# A minibinder against the tail terminator

A loop glycine, with no side chain to cover its backbone, sits beside an isoleucine and two lysines on the surface of our target, the tail terminator. The binder is a helical miniprotein of 69 residues.

Target sequence: MPVAFTDLFNEALDDLAASLTTITGLQVVTDPRNLVAPCAFIDAPTFTVYSNNVVEMTFPIRMITLGPGNLDAQRSLLNLASKVVTKKIGVTDGRPTIALIGGSELPAYDLTITLQTQATA

Starting binder sequence: DRDARQLIALLKDALADGANANFASSIVLQYKKRNEGRGSRRAQRLLRLFSEAFRQGNDAFIEAIRSVQ

Computed backbone of the complex, before any changes:
């Protein structure tokens, strides 16, 4: 009977993806097999249960750009991070990183987003 | 009471900017984590109010936020 529990997390994932998709210039990917640059990849969440029916979820978001060729990748990633923070959707921290796509190292920026949900809603 | 006003403003601004209850409630959680029981008594009462409302459902949470000034 994991479908009801799975639906809680899948609904939260869908809500987060929908929110990020409203940001101009941000292409959202939730399936790692579809990972392309440039994008914002929403990875699987970690979670903590506070009561029988309240779950805090923490989603890692990796924003990936095409690299330094034609763009100031760092400035572009910082601009996107600013847009995500302005959505006021529970961004708690961010950090620069490197993403590997097809053997290529691309500039990336990780954000952490938290949300809560409940089973009885 | 600066603490209570800040909490209320954060939540109302999030809802006005289109956040749903699931995202807005994380503001309550992050406020609780950052303050660890500090802050004014009104702010602490509001945290308990919003947390309990969220346990009852998204609609109850939103209504609780809309009902405070």
């Amino acid at each position: 009977m994991p479908v009801a529990f799975t639906d809680l997390f899948n609904e939260a994932l869908d809500d987060l993806a929908a929110s990020l998709t409203t940001i101009t210039g941000l292409q959202v990917v939730t399936d790692p097999r579809n990972l392309v640059a440039p994008c914002a990849f929403i990875d699987a969440p970690t979670f903590t249960v506070y009561s029988n029916n309240v779950v805090e979820m923490t989603f890692p978001i990796r924003m990936i750009t095409l690299g330094p060729g034609n763009l100031d990748a760092q400035r572009s990633l910082l601009n996107l991070a600013s847009k995500v923070v302005t959505k006021k959707i529970g961004v708690t921290d961010g950090r620069p990183t490197i993403a590997l796509i097809g053997g290529s190292e691309l500039p990336a920026y990780d954000l952490t987003i938290t949300l809560q949900t409940q089973a009885t809603a | 009471d600066r603490d209570a006003r800040q909490l209320i403003a954060l939540l109302k601004d999030a809802l006005a900017d289109g956040a749903n209850a699931n995202f807005a409630s994380s503001i309550v959680l992050q406020y609780k984590k950052r303050n660890e029981g500090r802050g004014s008594r009104r702010a602490q009462r509001l945290l308990r109010l919003f947390s309990e409302a969220f346990r009852q459902g998204n609609d109850a949470f939103i209504e609780a936020i809309r009902s405070v000034q």

Every structure and every change in binding here is computed, not measured. Each mutant is compared with the working design, the best binder so far, and all substitutions are in the binder.

## Helix 2 and its neighbours

Q: The starting design cannot be placed reliably on the target, so Phe23, in helix 2, has no assignable contacts. Is binding up, down or flat after Phe23→Ile?

A: Up, by prediction, and the substitution is kept. Ile23 nestles against target Asp15, Ser19 and Ile89, where a compact aliphatic side chain probably fits better than a ring.

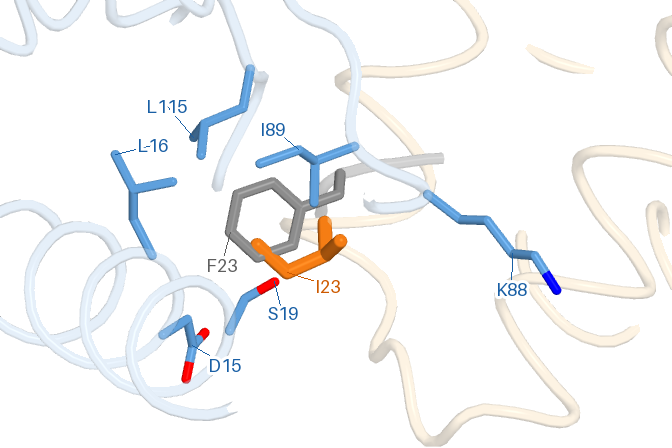
Phe23→Ile, with the old side chain gray, the new one orange, and target residues including Asp15, Ser19 and Ile89 blue. Each close-up shows one of several predicted models, with close polar atoms joined by dashes; a bond that most other predictions lack is treated as absent in the text.

Q: Gln30, in helix 2, lies against target Gly90, Val91 and Thr92 and hydrogen-bonds to the Val91 backbone. Does Gln30→Ala make a better or a worse binder?

A: A better predicted binder, which becomes the working design. Ala30 touches only Gly90. Its methyl group may let the helix sit closer, outweighing the lost hydrogen bond.

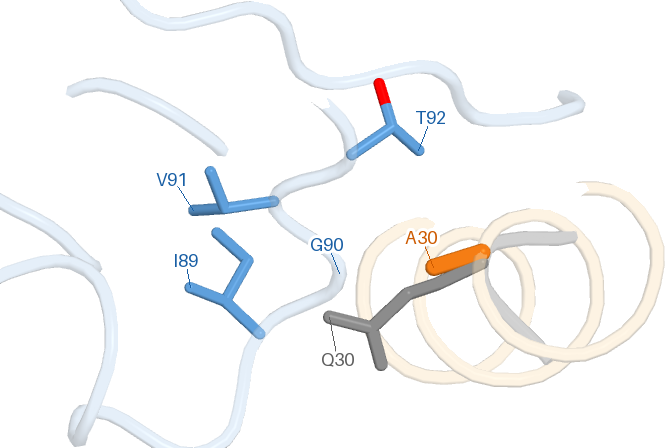
Gln30→Ala beside target Ile89, Gly90, Val91 and Thr92.

Q: Binder loop residue Asn20 hydrogen-bonds to target Asp15, while Ile27, in helix 2, rests on target Lys88 and Ile89. How would affinity compare with Asn20→Tyr + Ile27→Asp?

A: Predicted affinity is far lower, so both are dropped. No dependable complex emerges. Putting a charge against nonpolar Ile89 could be costly, but neither substitution is tested alone.

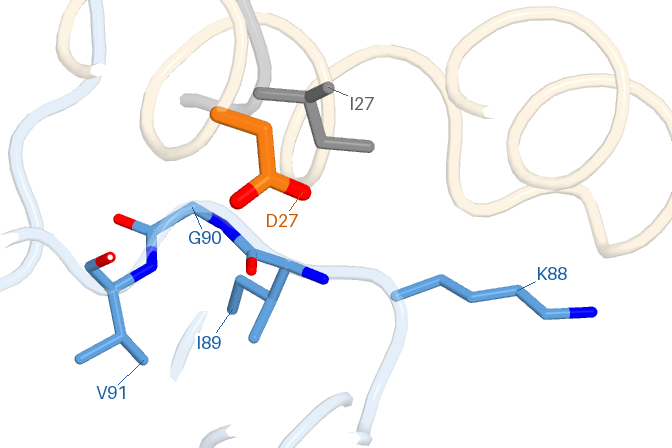
Ile27→Asp, overlaid on the earlier design's pose, near target Lys88 and Ile89.

Q: True or false: with Asn20→Lys, which replaces that hydrogen-bonding partner of target Asp15, the binder no longer binds as well?

A: False; it is predicted to bind about as well, and Asn20 stays. Lys20 forms a salt bridge with Asp15, while binder Asn22 gains contact with Asp15 and loses its hydrogen bond to target Thr117. These exchanges may cancel.

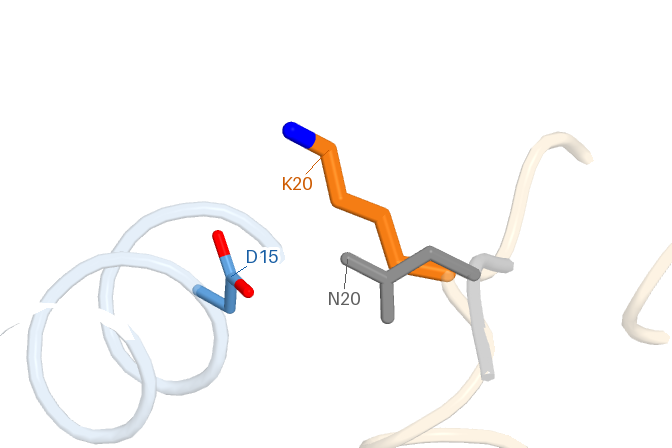
Asn20→Lys beside target Asp15.

Q: Ala14, in helix 1, grazes target Lys88, and Leu29, in helix 2, lies across target Glu56, Thr114, Leu115 and Gln116. Up, down or flat after Ala14→Gln + Leu29→His?

A: Predicted binding is sharply down, and the pair is discarded. The mutant has no reliable placement. Polar histidine may cover these strands poorly, although Gln14 could share the blame.

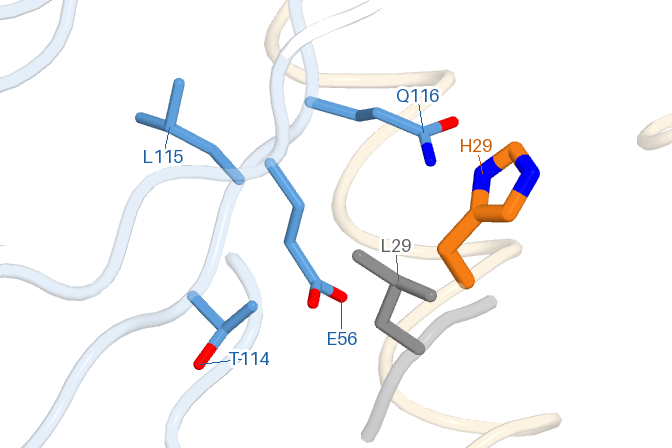
Leu29→His with target Glu56, Thr114, Leu115 and Gln116.

## The rim and the centre

Q: Gly57, in a binder loop, only brushes target Gln118. Does Gly57→Ser make the binder better or worse?

A: Neither; predicted binding stays comparable, and glycine remains. Serine also just brushes Gln118, so its hydroxyl apparently adds little.

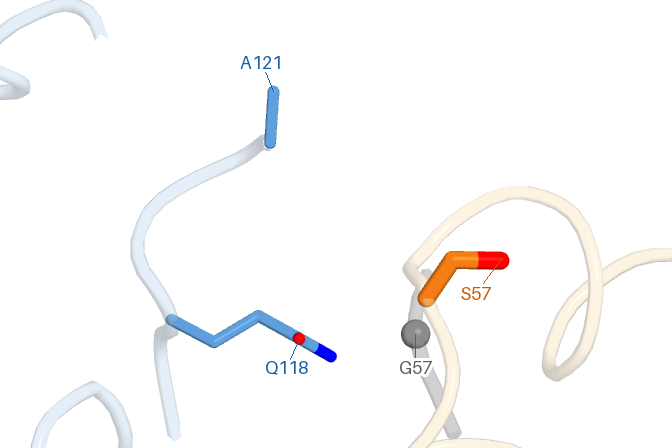
Gly57→Ser near target Gln118 and Ala121.

Q: Binder loop residue Ala19 makes no lasting target contact. Imagine a mutant differing only by Ala19→Glu: how would its affinity compare?

A: Predicted affinity is higher, and Glu19 is carried forward. It forms a salt bridge with target Lys87, hydrogen-bonds to Ser19 and leans on Ile89, so its reach and charge probably both help. Elsewhere, binder Ser26 gains contact with target Ile113, while binder Leu10, Asp13 and Ile27 release target Lys88.

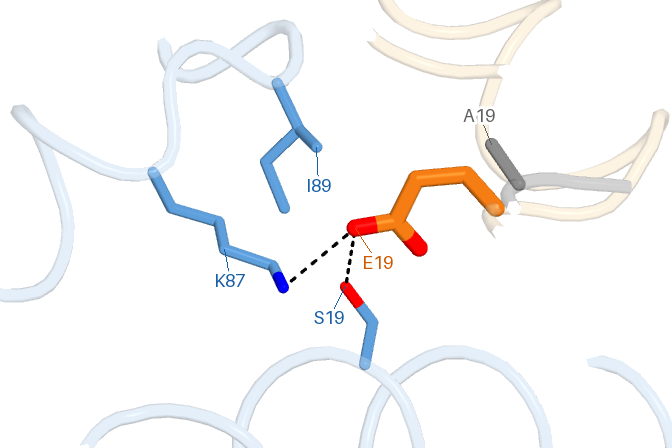
Ala19→Glu among target Ser19, Lys87 and Ile89.

Q: Binder Ala30 sits against target Gly90. True or false: with Ala30→Ile, the binder no longer binds as well?

A: True; it is predicted to bind far less well, so alanine stays. No trustworthy pose is found. Isoleucine branches next to the backbone and probably crowds Gly90, whereas the original glutamine could bend aside.

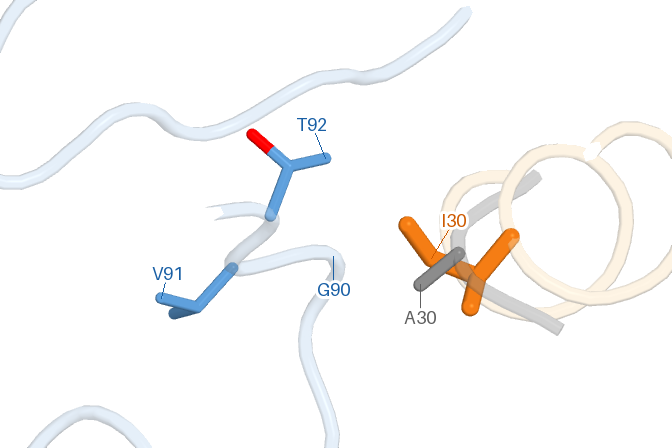
Ala30→Ile facing target Gly90, Val91 and Thr92.

Q: Gln56, in helix 3, has no consistent partner on the target. Up, down or flat after Gln56→Arg?

A: Flat, as computed, and the working design stands. Arginine finds no partner either, which likely explains the indifference.

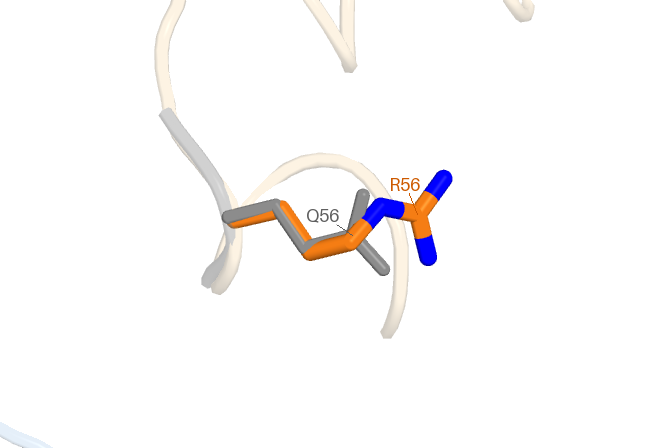
Gln56→Arg, with no target residue near enough to draw.

Q: Binder Glu19 engages target Ser19, Lys87 and Ile89. Ser26, in helix 2, hydrogen-bonds to the target's Gly90 backbone and touches Ile113 and Leu115. Does Glu19→Val + Ser26→Ala give a better or a worse binder?

A: A much worse predicted binder, which is set aside. Val19 has no lasting contact, and Ala26 keeps the packing without the hydrogen bond. Binder Ile23 leaves target Ser19, while binder Leu10 regains target Lys88. The lost polar interactions probably matter, but their shares cannot be separated.

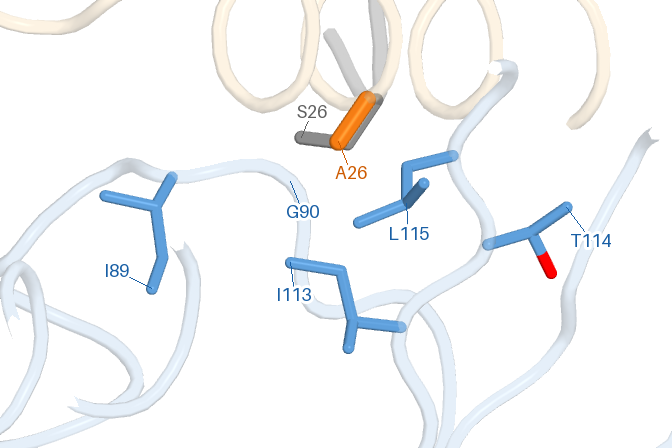
Ser26→Ala near target Gly90, Ile113 and Leu115.

Q: Leu10, in helix 1, has no stable target contact in the working design. How would affinity compare with Leu10→Val?

A: Expected affinity is roughly unchanged, and leucine stays. Val10 skims target Lys88, presumably too lightly to matter.

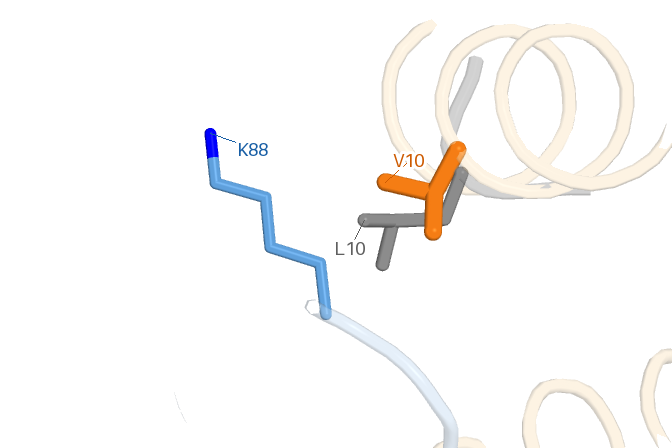
Leu10→Val near target Lys88.

## The target's strands and the flanking contacts

Q: Phe54, in helix 3, lies along target Gln116, Thr117 and Gln118. True or false: Phe54→Tyr weakens binding?

A: True, by prediction, so phenylalanine remains. Tyr54 keeps those partners, reaches target Val54 and adds hydrogen bonds, including to the Gln116 and Thr117 backbone. Binder Asp13, Asp17 and Ile27 engage target Lys88, while binder Ser26 loses target Ile113. The mostly richer contacts do not explain the decline.

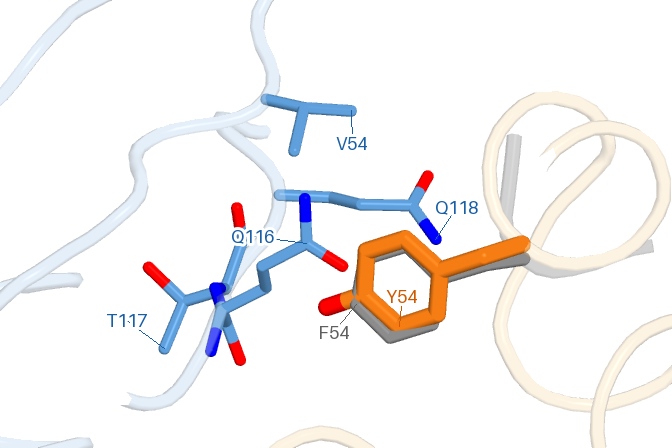
Phe54→Tyr against target Val54, Gln116, Thr117 and Gln118.

Q: Binder Leu29 covers target Glu56, Thr114, Leu115 and Gln116. Up, down or flat after Leu29→Ile?

A: Modelled binding is flat, and leucine is retained. Ile29 loses Glu56 but holds the rest, suggesting that either aliphatic shape suits this strand.

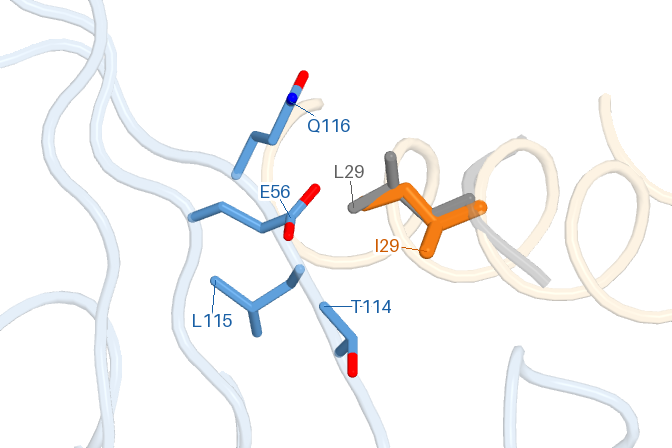
Leu29→Ile with target Glu56, Thr114, Leu115 and Gln116.

Q: Binder Asn20 touches and hydrogen-bonds to target Asp15, while Gln69, at the binder's C-terminus, has no regular partner. Is the binder better or worse with Asn20→Lys + Gln69→Asn?

A: Better, as predicted, and both join the working design. Lys20 rests against Asp15 without the hydrogen bond, Asn69 stays unengaged, and binder Phe54 gains target Val54. The cause is unclear, particularly since Asn20→Lys alone is neutral in an earlier design.

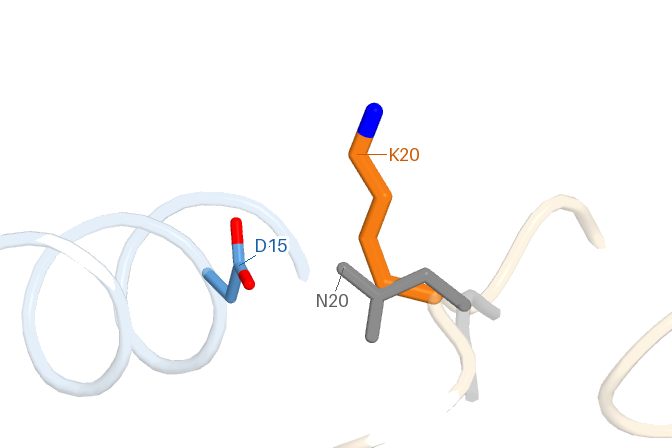
Asn20→Lys next to target Asp15.

Q: Binder Leu10 now touches target Lys88, and Arg55, in helix 3, hydrogen-bonds through its backbone to target Asn53. How would affinity compare with Leu10→Lys + Arg55→Glu?

A: Computed affinity is far lower, and neither is kept. Both new residues are disengaged and the binder shifts, separating its Ile23 from target Ser19, its Ser26 from Ile113 and its Lys33 from Asp93. Repulsion between Lys10 and target Lys88 may contribute, as may the charge reversal at binder position 55.

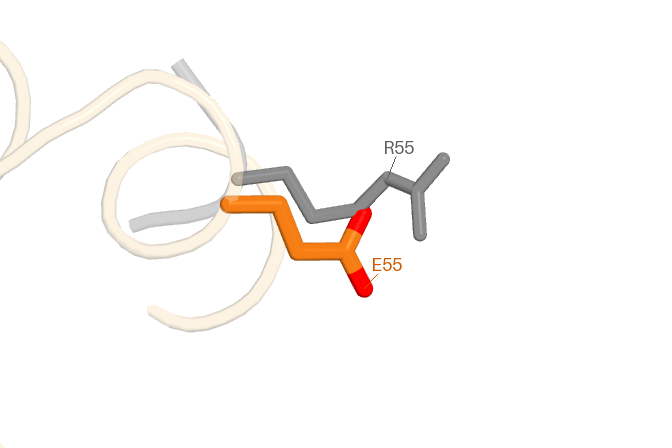
Arg55→Glu, with the old binder overlaid on the new pose and no target residue near enough to draw.

Q: Binder Phe54 contacts target Val54, Gln116, Thr117 and Gln118, with a backbone hydrogen bond to Gln118, which binder Gly57 grazes. True or false: Phe54→Met + Gly57→Ser weakens binding?

A: True; predicted binding is much weaker, and the mutant is dropped. It cannot be docked with confidence. The earlier neutrality of Gly57→Ser casts suspicion on losing the ring, without isolating it.

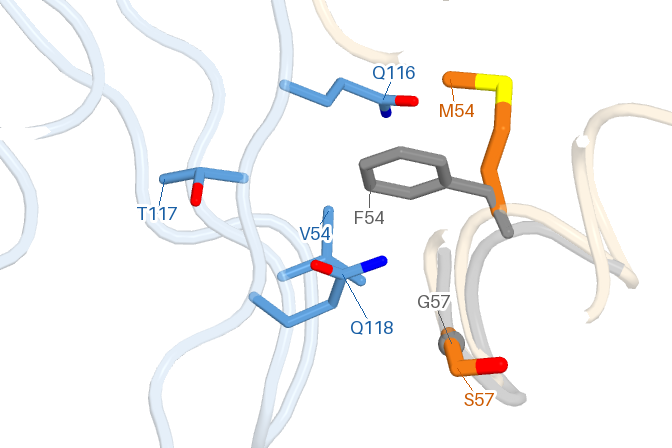
Phe54→Met + Gly57→Ser, overlaid on the earlier design's pose, by target Val54, Gln116, Thr117 and Gln118.

Q: With binder Phe54 making those same contacts, is binding up, down or flat after Phe54→Met alone?

A: Down in the prediction, though less than with the pair, and Phe54 stays. Met54 holds only target Gln116, through packing and a backbone hydrogen bond. Binder Leu29 loses Gln116 and binder Asn58 loses Gln118, although binder Arg55 gains target Tyr50. A flexible chain probably covers the strand less well than a flat ring.

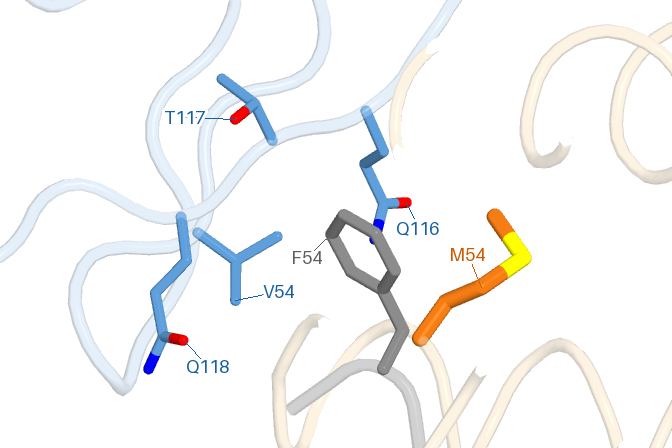
Phe54→Met beside target Val54, Gln116, Thr117 and Gln118.

## The whole interface

The best design carries Ala19→Glu + Asn20→Lys + Phe23→Ile + Gln30→Ala + Gln69→Asn. It is predicted to bind far better than the start, with a confidently modelled interface.

Final binder sequence: DRDARQLIALLKDALADGEKANIASSIVLAYKKRNEGRGSRRAQRLLRLFSEAFRQGNDAFIEAIRSVN

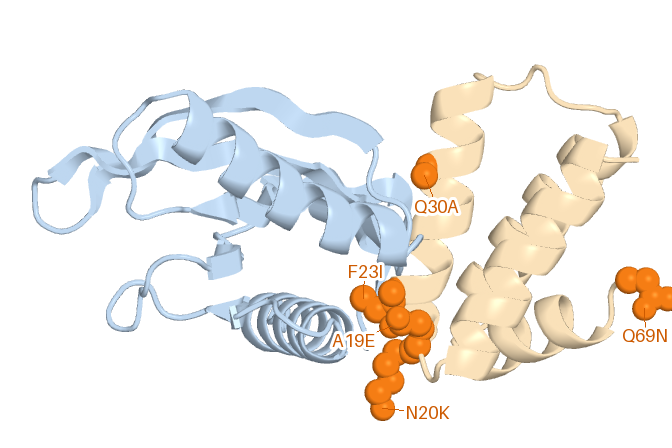
The final complex, with the target pale blue, the binder pale orange and the side chains that differ from the start as orange spheres.

The predictions favor a binder helix with aliphatic side chains and one very small residue: Ile23 and Ile27 against target Ile89, leucine or isoleucine at position 29 along the strand around target Leu115, and Ala30 over target Gly90. Between them, binder Ser26 meets target Ile113 and Leu115. Around this centre, the favored design pairs binder Glu19 with target Lys87 and binder Lys33 with target Asp93, and lays binder Phe54 across target Gln116 to Gln118.

The predictions argue against branched bulk at binder position 30, and against tyrosine or methionine at 54. With less certainty, because these substitutions come in pairs, they also discourage aspartate at 27, histidine at 29, lysine at 10 with glutamate at 55, and stripping the polar groups from 19 and 26.